Client: The target is the DNA endonuclease I-HmuI-like NUMOD-like domain-containing protein from unclassified Caudoviricetes. What stands out at its binding site is a glutamate, a negative charge among mostly nonpolar neighbours. The binder is a nanobody. Both chains are numbered sequentially from their first residue.
Target sequence: MTLPVVGVSIATGERFTYPSIAAACREGGFQDDCVALCVKGLARHHAGFKWHEEGKEDQAPTPSPQVMAVAELRNAGHTNREIAAIMGVSYGQIRVYAARAVVAGLCKSRKKGERV
Starting nanobody: DVQLVESGGGLVQAGGSLRLSCAASGFYFRIFALYWGRQAPGKGREWVSGIEGLRGRTAYASSVKGRFTISRDNAKNTLYLQMNNLKPEDTALYYCVKLKNFGPLVDYFDDAFAYWGQGTQVTVSS

This is the structural model for those sequences.
Amino acid sequence: MTLPVVGVSIATGERFTYPSIAAACREGGFQDDCVALCVKGLARHHAGFKWHEEGKEDQAPTPSPQVMAVAELRNAGHTNREIAAIMGVSYGQIRVYAARAVVAGLCKSRKKGERV
Amino acid sequence: DVQLVESGGGLVQAGGSLRLSCAASGFYFRIFALYWGRQAPGKGREWVSGIEGLRGRTAYASSVKGRFTISRDNAKNTLYLQMNNLKPEDTALYYCVKLKNFGPLVDYFDDAFAYWGQGTQVTVSS
């Protein structure tokens, strides 16, 4: 299954389209798993580019209520474990929402050694 | 401890208005969706309206849409239901409802996973 993707340069705004993530890897030298994470909204960028499914590159992110709530609680200083208890949602699921919140720019990533 | 305390019910003539309040405590009010439910005499519990915490999106049962307005005041930890153009079929015990676990705005209740207040009685005379 091919999924056309667009890389948008952070520095210049220049756009590069590939017919698939595999094509971005083979032809552009990008890492296919990193491009996939960007397209899924789970990473902010890869190799100096923001990556989107073709046709979605100009859409504003629309964070889910879960992602917004996790961002709010992280910004209030709660750990992911505390957030899981507060929301009544599994710790594993909170980690997914937290990653999406960071990608969406709603909160900061945790530094190495910081409480989780 | 989750606490939901409703007030503002009463007796009103058809076509009249009432504003219900729900004082909430024991949870992060600002992030959780909150709901109004009701139970008419001899009937089961009915989902009436809901409001999201952060995004503030609202939803209404078709029977009340255009007549009822849900709102919230996060500074006062209070949920409201403005009820206009009341009809005798709106007669019911009205409940403030919070779901146990965080989730998207829903249009139904699962009683096993909901906190209910004591209710406030609304009686609409013809």
What does the nanobody set against that glutamate?

Consultant: The glutamate is E72, on a target helix with P65, M68, A69 and L73. Binder R30, in CDR1, forms a salt bridge with it. Around that pair, CDR1, CDR2 and CDR3 lay mostly nonpolar side chains on the helix and on I86 and M87 nearby. Every pose here is modelled, and every verdict on binding is a prediction drawn from the modelled interface, not a measurement. The running best is the parent, and each round edits it.

Client: First, L54I/F102E. In CDR2, L54 packs on target M68, A69 and E72. In CDR3, F102 packs on P65, Q66, A69 and M87, and its backbone hydrogen-bonds to M87's backbone. How would the affinity compare with the parent's?

Consultant: Lower, by prediction, so the parent stays. The model gives no reliable placement for I54 or E102. A likely problem is E102's negative charge among largely nonpolar neighbours, though L54I may share the blame.

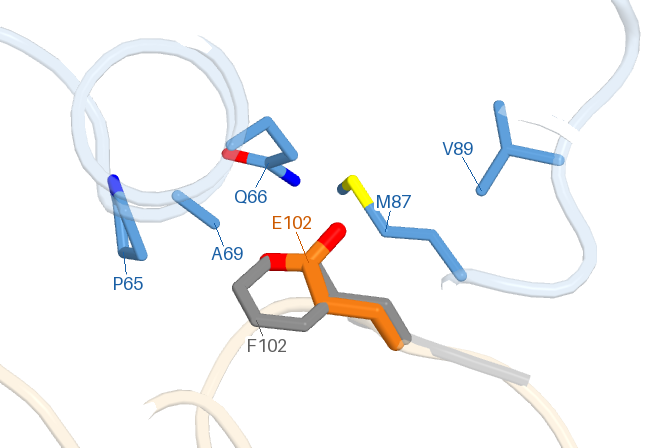
Close-up of F102E laid onto the parent's pose, with the old side chain gray, the new one orange, and target residues P65, Q66, A69, M87 and V89 blue. Each close-up shows one of several predicted models, with close polar atoms joined by dashes; the discussion ignores those that don't recur across predictions.

Client: Next, I31W alone. I31, in CDR1, packs on target A69 and L73. Would this variant bind less well than the parent?

Consultant: Yes, far less well, according to the prediction, and the parent is kept. W31 has no dependable pose. Tryptophan is much bulkier than isoleucine, so size is the probable trouble.

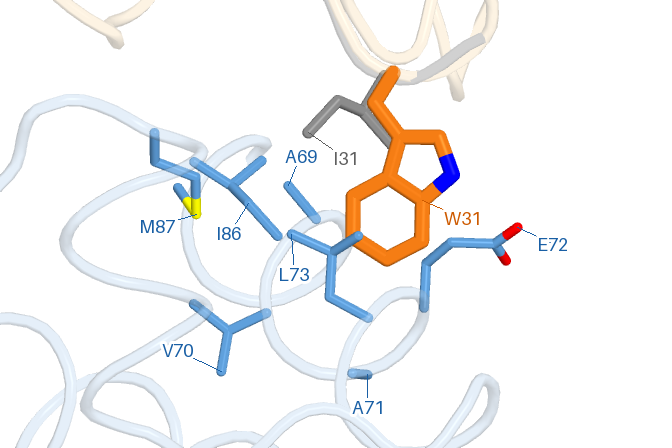
Close-up of I31W laid onto the parent's pose, with target residues A69, V70, A71, E72, L73, I86 and M87.

Client: Take Y28E/R30S/I31L/R55K. In CDR1, Y28 packs on target L73, H78 and I86 and hydrogen-bonds to H78, R30 pairs with E72, and I31 sits on A69 and L73. In CDR2, R55 packs on P65 and M68. Would binding suffer?

Consultant: It would, badly, in the model's estimate. The parent is unchanged. None of the four new side chains can be placed with confidence. S30 has no charge to offer E72, which probably hurts, but four simultaneous edits can't be ranked.

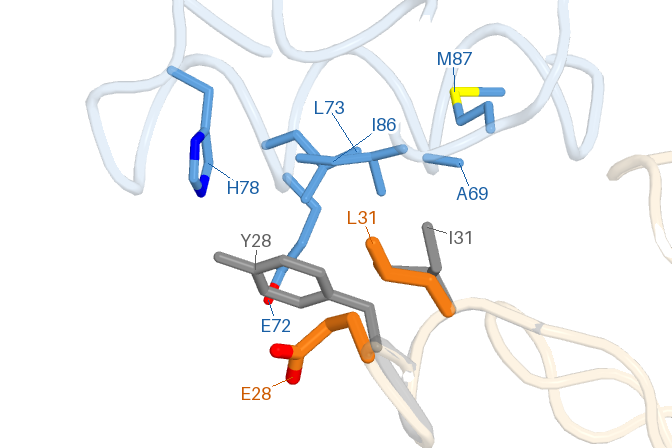
Close-up of I31L and Y28E laid onto the parent's pose, with target residues A69, E72, L73, H78, I86 and M87.

Client: Now R55E/G56L/G103P/V106S. R55 is the one with real contacts, on target P65 and M68. G103, in CDR3, only grazes Q66, while G56 in CDR2 and V106 in CDR3 have no steady contact. Is binding better, or not?

Consultant: Not better; the prediction is about level, and the parent stays. E55 keeps just a light touch on M68, P103 still grazes Q66, and L56 and S106 reach nothing steadily. Elsewhere, R30 now packs on E72 and F102's backbone hydrogen-bonds to Q66, while N101 in CDR3 loses its packing on G88. Those gains and losses may roughly cancel.

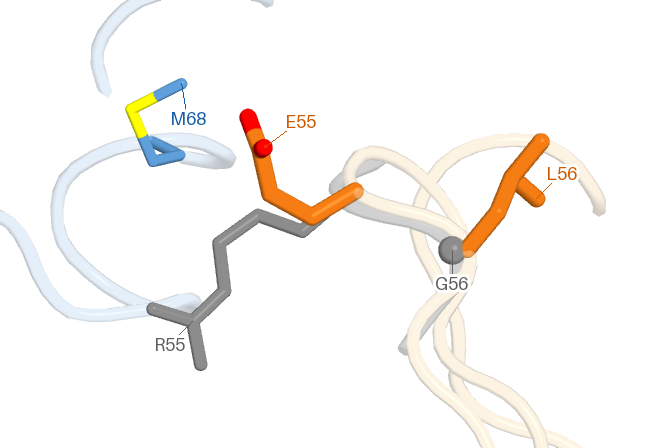
Close-up of R55E and G56L, with the old binder laid onto the new pose and target residue M68 shown.

Client: Picture R55M/F102L. R55 packs on target P65 and M68; F102 covers P65, Q66, A69 and M87, with its backbone bond to M87. How would affinity compare?

Consultant: Lower than the parent's, the model predicts, so nothing carries forward. Neither M55 nor L102 settles into a pose worth reading. Leucine lacks phenylalanine's aromatic ring, a plausible loss at 102, but R55M came with it.

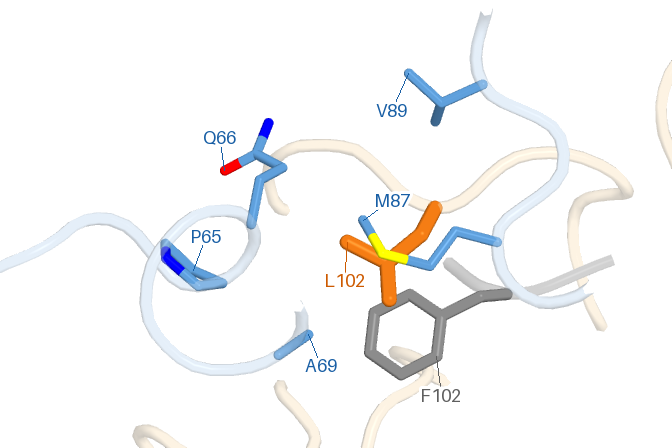
Close-up of F102L, with target residues P65, Q66, A69, M87 and V89.

Client: I31F/K100I, then. I31 packs on target A69 and L73, and K100, in CDR3, lightly touches M87. Would this bind less well than the parent?

Consultant: Yes, less well as predicted, and the parent holds. The contacts of F31 and I100 can't be read with confidence. Phenylalanine is larger than isoleucine, so crowding at 31 is possible, but the pair can't be separated.

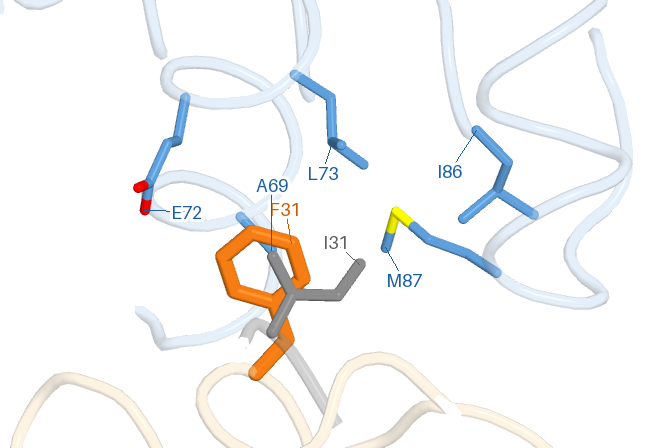
Close-up of I31F, with target residues A69, E72, L73, I86 and M87.

Client: What about Y28R/R30Y/F102Y/G103S? Y28 contacts target L73, H78 and I86, R30 pairs with E72, F102 spans P65 to M87, and G103 brushes Q66. If these were made, would binding suffer?

Consultant: Yes, it is expected to be worse, and the parent remains. No new side chain gets a firm position. Y30 can't replace arginine's positive charge opposite E72, one likely cost among four edits.

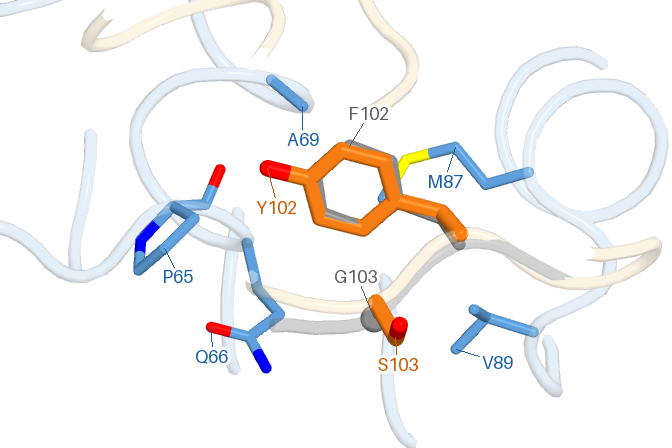
Close-up of F102Y and G103S laid onto the parent's pose, with target residues P65, Q66, A69, M87 and V89.

Client: Y28Q/P104F next. Y28 packs on target L73, H78 and I86 and hydrogen-bonds to H78; P104, in CDR3, barely meets Q66. Is binding better, or not?

Consultant: Not; it is predicted to be worse, so the parent stands. Q28 and F104 both lack a trustworthy pose. Glutamine is polar and may suit L73 and I86 poorly, though P104F could matter too.

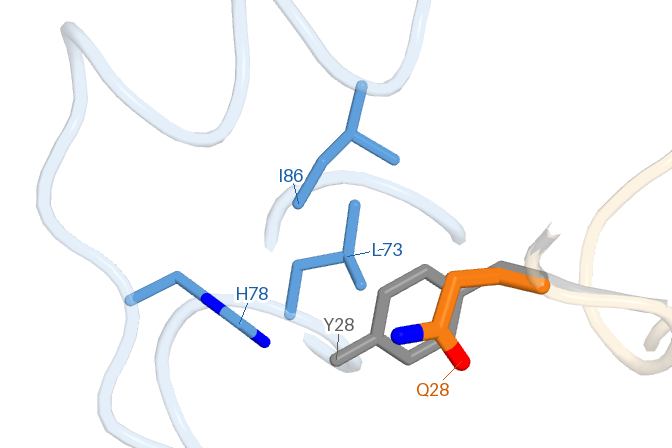
Close-up of Y28Q laid onto the parent's pose, with target residues L73, H78 and I86.

Client: Imagine R55G by itself, removing the side chain that packs on target P65 and M68. How would affinity compare?

Consultant: Lower, on the prediction, and the parent is kept. G55 has no clear pose. Glycine has no side chain to pack and also makes a loop more flexible; either could explain the drop.

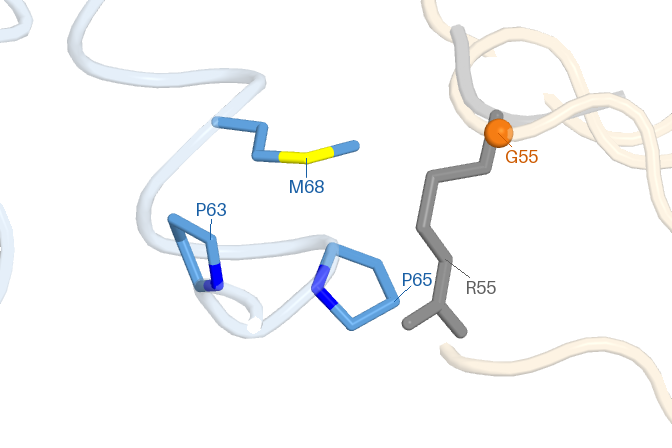
Close-up of R55G, with target residues P63, P65 and M68.

Client: Then I31L/F32G/L54A/P104K. I31 packs on target A69 and L73, F32 in CDR1 on M87, and L54 on M68, A69 and E72, while P104 grazes Q66. Would this variant bind less well?

Consultant: Yes, much less well by the model's reckoning. The parent is untouched. All four replacements lack a confident placement. F32G and L54A strip away nonpolar bulk, a probable contributor, but the shares are unknown.

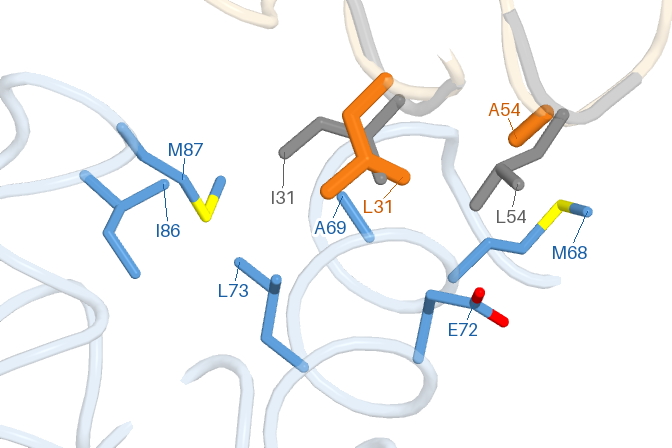
Close-up of I31L and L54A laid onto the parent's pose, with target residues M68, A69, E72, L73, I86 and M87.

Client: Y28I/F32Y/L54I/F102L touches four contact positions: Y28 on target L73, H78 and I86, F32 on M87, L54 on M68, A69 and E72, and F102 on P65, Q66, A69 and M87. Would binding suffer?

Consultant: Yes, the prediction is worse, and the parent stays. The model commits to no pose for any of the four. L102 again gives up an aromatic ring, which may matter, but this round can't isolate it.

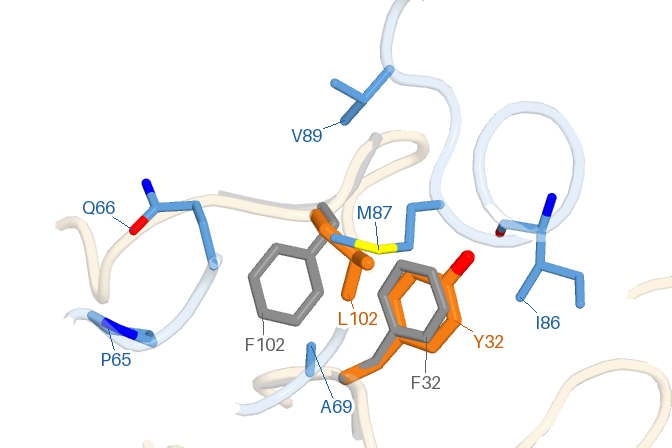
Close-up of F102L and F32Y laid onto the parent's pose, with target residues P65, Q66, A69, I86, M87 and V89.

Client: F32L alone, where F32 packs on target M87. Is binding better after it, or not?

Consultant: Not; it is computed to be worse, and F32 remains in the parent. L32's contacts can't be resolved. With no other edit involved, the loss belongs to this one, and the missing aromatic ring is the likeliest reason.

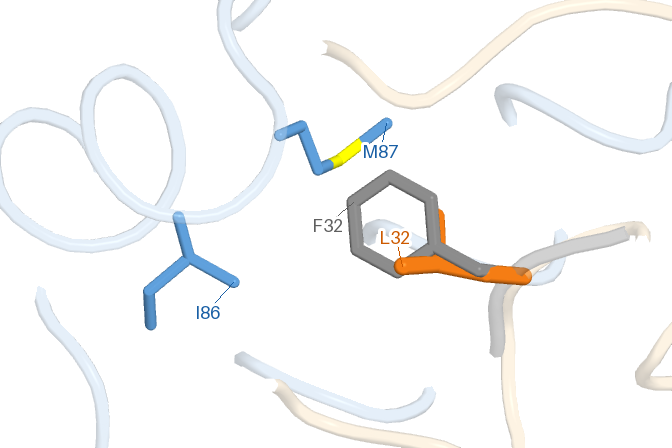
Close-up of F32L laid onto the parent's pose, with target residues I86 and M87.

Client: Consider I31V/A33S/R55G/Y108S. I31 packs on target A69 and L73 and R55 on P65 and M68; A33 in CDR1 and Y108 in CDR3 have no steady contact. How would affinity compare?

Consultant: Lower than the parent's, as modelled, so none of it is adopted. No replacement has a reliable pose. R55G was already predicted to hurt alone, so it may account for much of this; the other three can't be judged.

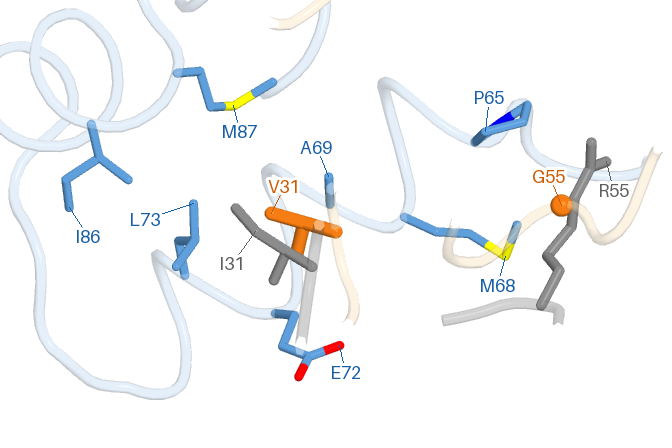
Close-up of I31V and R55G, with target residues P65, M68, A69, E72, L73, I86 and M87.

Client: R55S alone also gives up the arginine that packs on target P65 and M68. Would it bind less well than the parent?

Consultant: No, about as well, the prediction says, and the parent stays. S55 makes no steady contact, so the arginine's packing seems to be worth little. Serine is less flexible than glycine, which might be why it is tolerated where G55 is not.

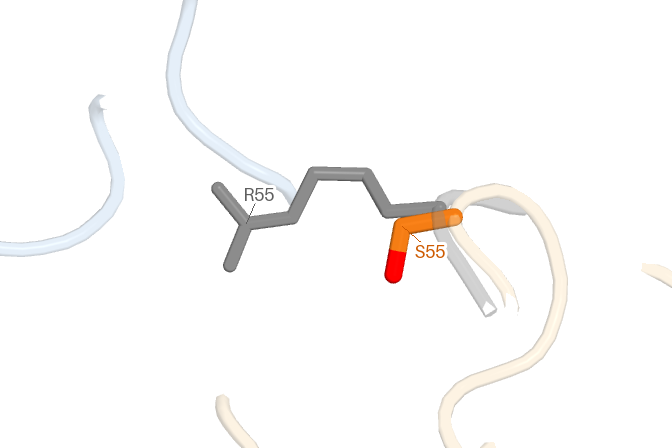
Close-up of R55S, with the old binder laid onto the new pose and no target residue near enough to be drawn.

Client: R55Y/D107P. R55 packs on target P65 and M68; D107, in CDR3, has no steady contact. Would binding suffer?

Consultant: No, it is predicted to improve, and R55Y/D107P becomes the parent. Y55 packs on T62, P63, P65 and M68, and its side chain hydrogen-bonds to P63's backbone. P107 still touches nothing steadily, and F32 loses its packing on M87. Tyrosine's broad ring and polar hydroxyl probably suit this edge, though D107P isn't ruled out as a contributor.

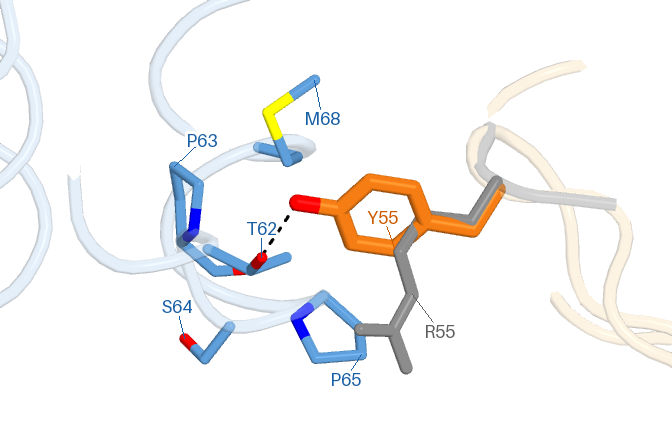
Close-up of R55Y, with target residues T62, P63, S64, P65 and M68.

Client: From that parent, Y55R/F102K. Y55 holds the contacts just described, and F102 packs on target P65, Q66, A69 and M87. Is binding better, or not?

Consultant: Not; it is forecast to be far worse, and the parent keeps Y55 and F102. Neither R55 nor K102 has a usable pose. Lysine puts a positive charge among mostly nonpolar neighbours, a likely cost, while Y55R also discards the tyrosine.

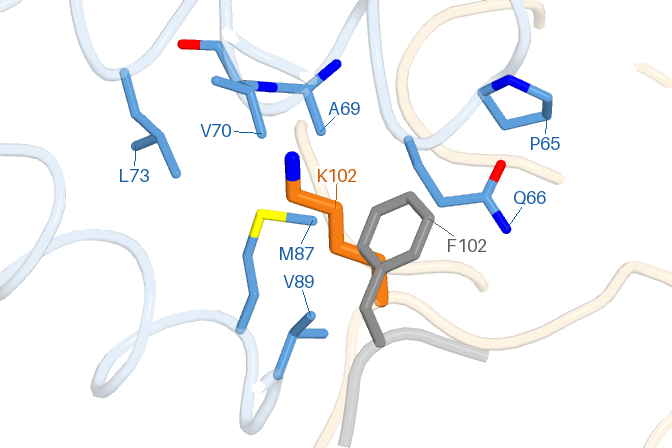
Close-up of F102K laid onto the parent's pose, with target residues P65, Q66, A69, V70, L73, M87 and V89.

Client: Y108N alone, at a CDR3 position with no steady target contact. How would affinity compare?

Consultant: Higher, in the prediction, so N108 joins the parent. It makes no steady contact either. The edit stands alone and earns the credit, but the contacts don't explain why.

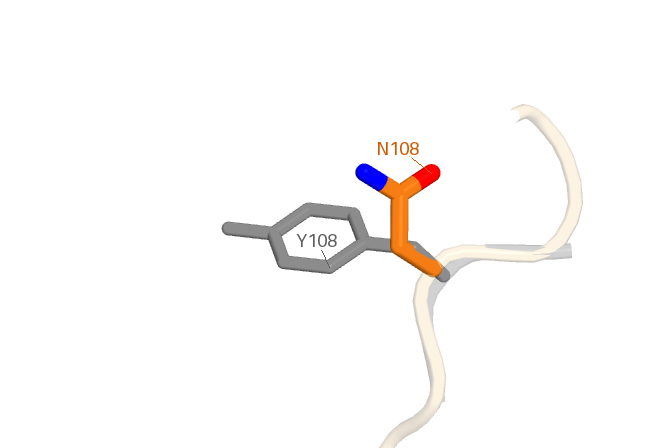
Close-up of Y108N, with no target residue near enough to be drawn.

Client: Y28V/L34M/G56F/F113L. Y28 packs on target L73, H78 and I86 and hydrogen-bonds to H78. L34 in CDR1, G56 in CDR2 and F113 in CDR3 have no steady contact. Would this bind less well than the parent?

Consultant: No, better, by prediction, and all four edits carry forward. V28 packs only on I86, and M34, F56 and L113 still lack steady contacts. The contacts at 28 shrink, so they don't explain the gain, and it can't be assigned to any one edit.

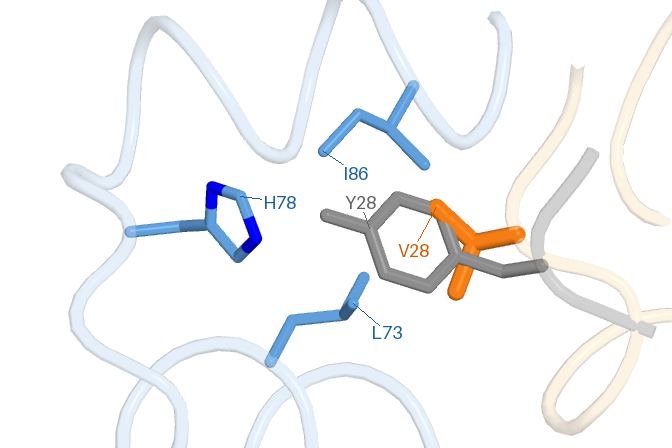
Close-up of Y28V, with target residues L73, H78 and I86.

Client: Which design is the overall best, then?

Consultant: That latest parent, predicted to bind far better than the starting nanobody, with moderate confidence in its modelled interface. It combines Y28V, L34M, R55Y, G56F, D107P, Y108N and F113L.
Final nanobody: DVQLVESGGGLVQAGGSLRLSCAASGFVFRIFAMYWGRQAPGKGREWVSGIEGLYFRTAYASSVKGRFTISRDNAKNTLYLQMNNLKPEDTALYYCVKLKNFGPLVPNFDDALAYWGQGTQVTVSS

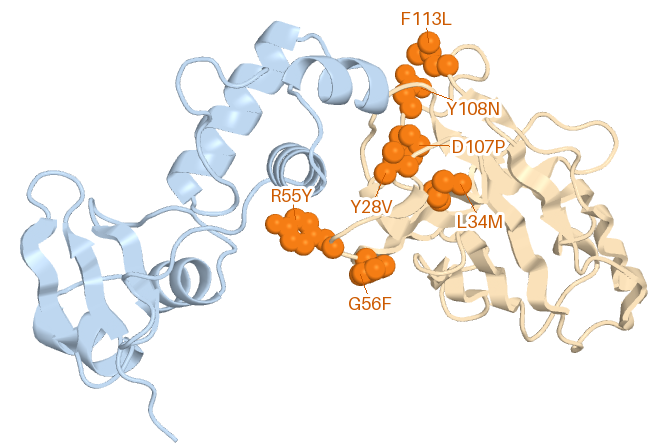
The whole final complex, with the target pale blue, the binder pale orange, and the side chains that differ from the start shown as orange spheres.

Client: So what does this target want from a binder?

Consultant: The predictions favor a nonpolar core with one charge pair. Keep F102 against target P65, Q66, A69 and M87: glutamate, lysine, leucine and tyrosine all came in losing combinations, though never alone. Keep F32, since leucine alone is predicted to weaken binding; in the final model it packs on I86.

At 31, keep isoleucine against E72 and L73. Tryptophan alone is strongly disfavored, and leucine, phenylalanine and valine appeared only in losing groups. L54, over M68, A69 and E72, is also best left alone, with the same doubt about its grouped edits. R30 should stay positive to pair with E72; serine and tyrosine there lost, but in company.

At 55, favor tyrosine, which reaches T62, P63, P65 and M68, while remembering that D107P came with it. Serine holds level with arginine, and glycine is best avoided. Position 28 is less settled: valine sits in the best design, while glutamate, arginine, glutamine and isoleucine sat in losing groups. Finally, don't overlook residues that never touch the target: Y108N is predicted to help by itself, for reasons the contacts don't show.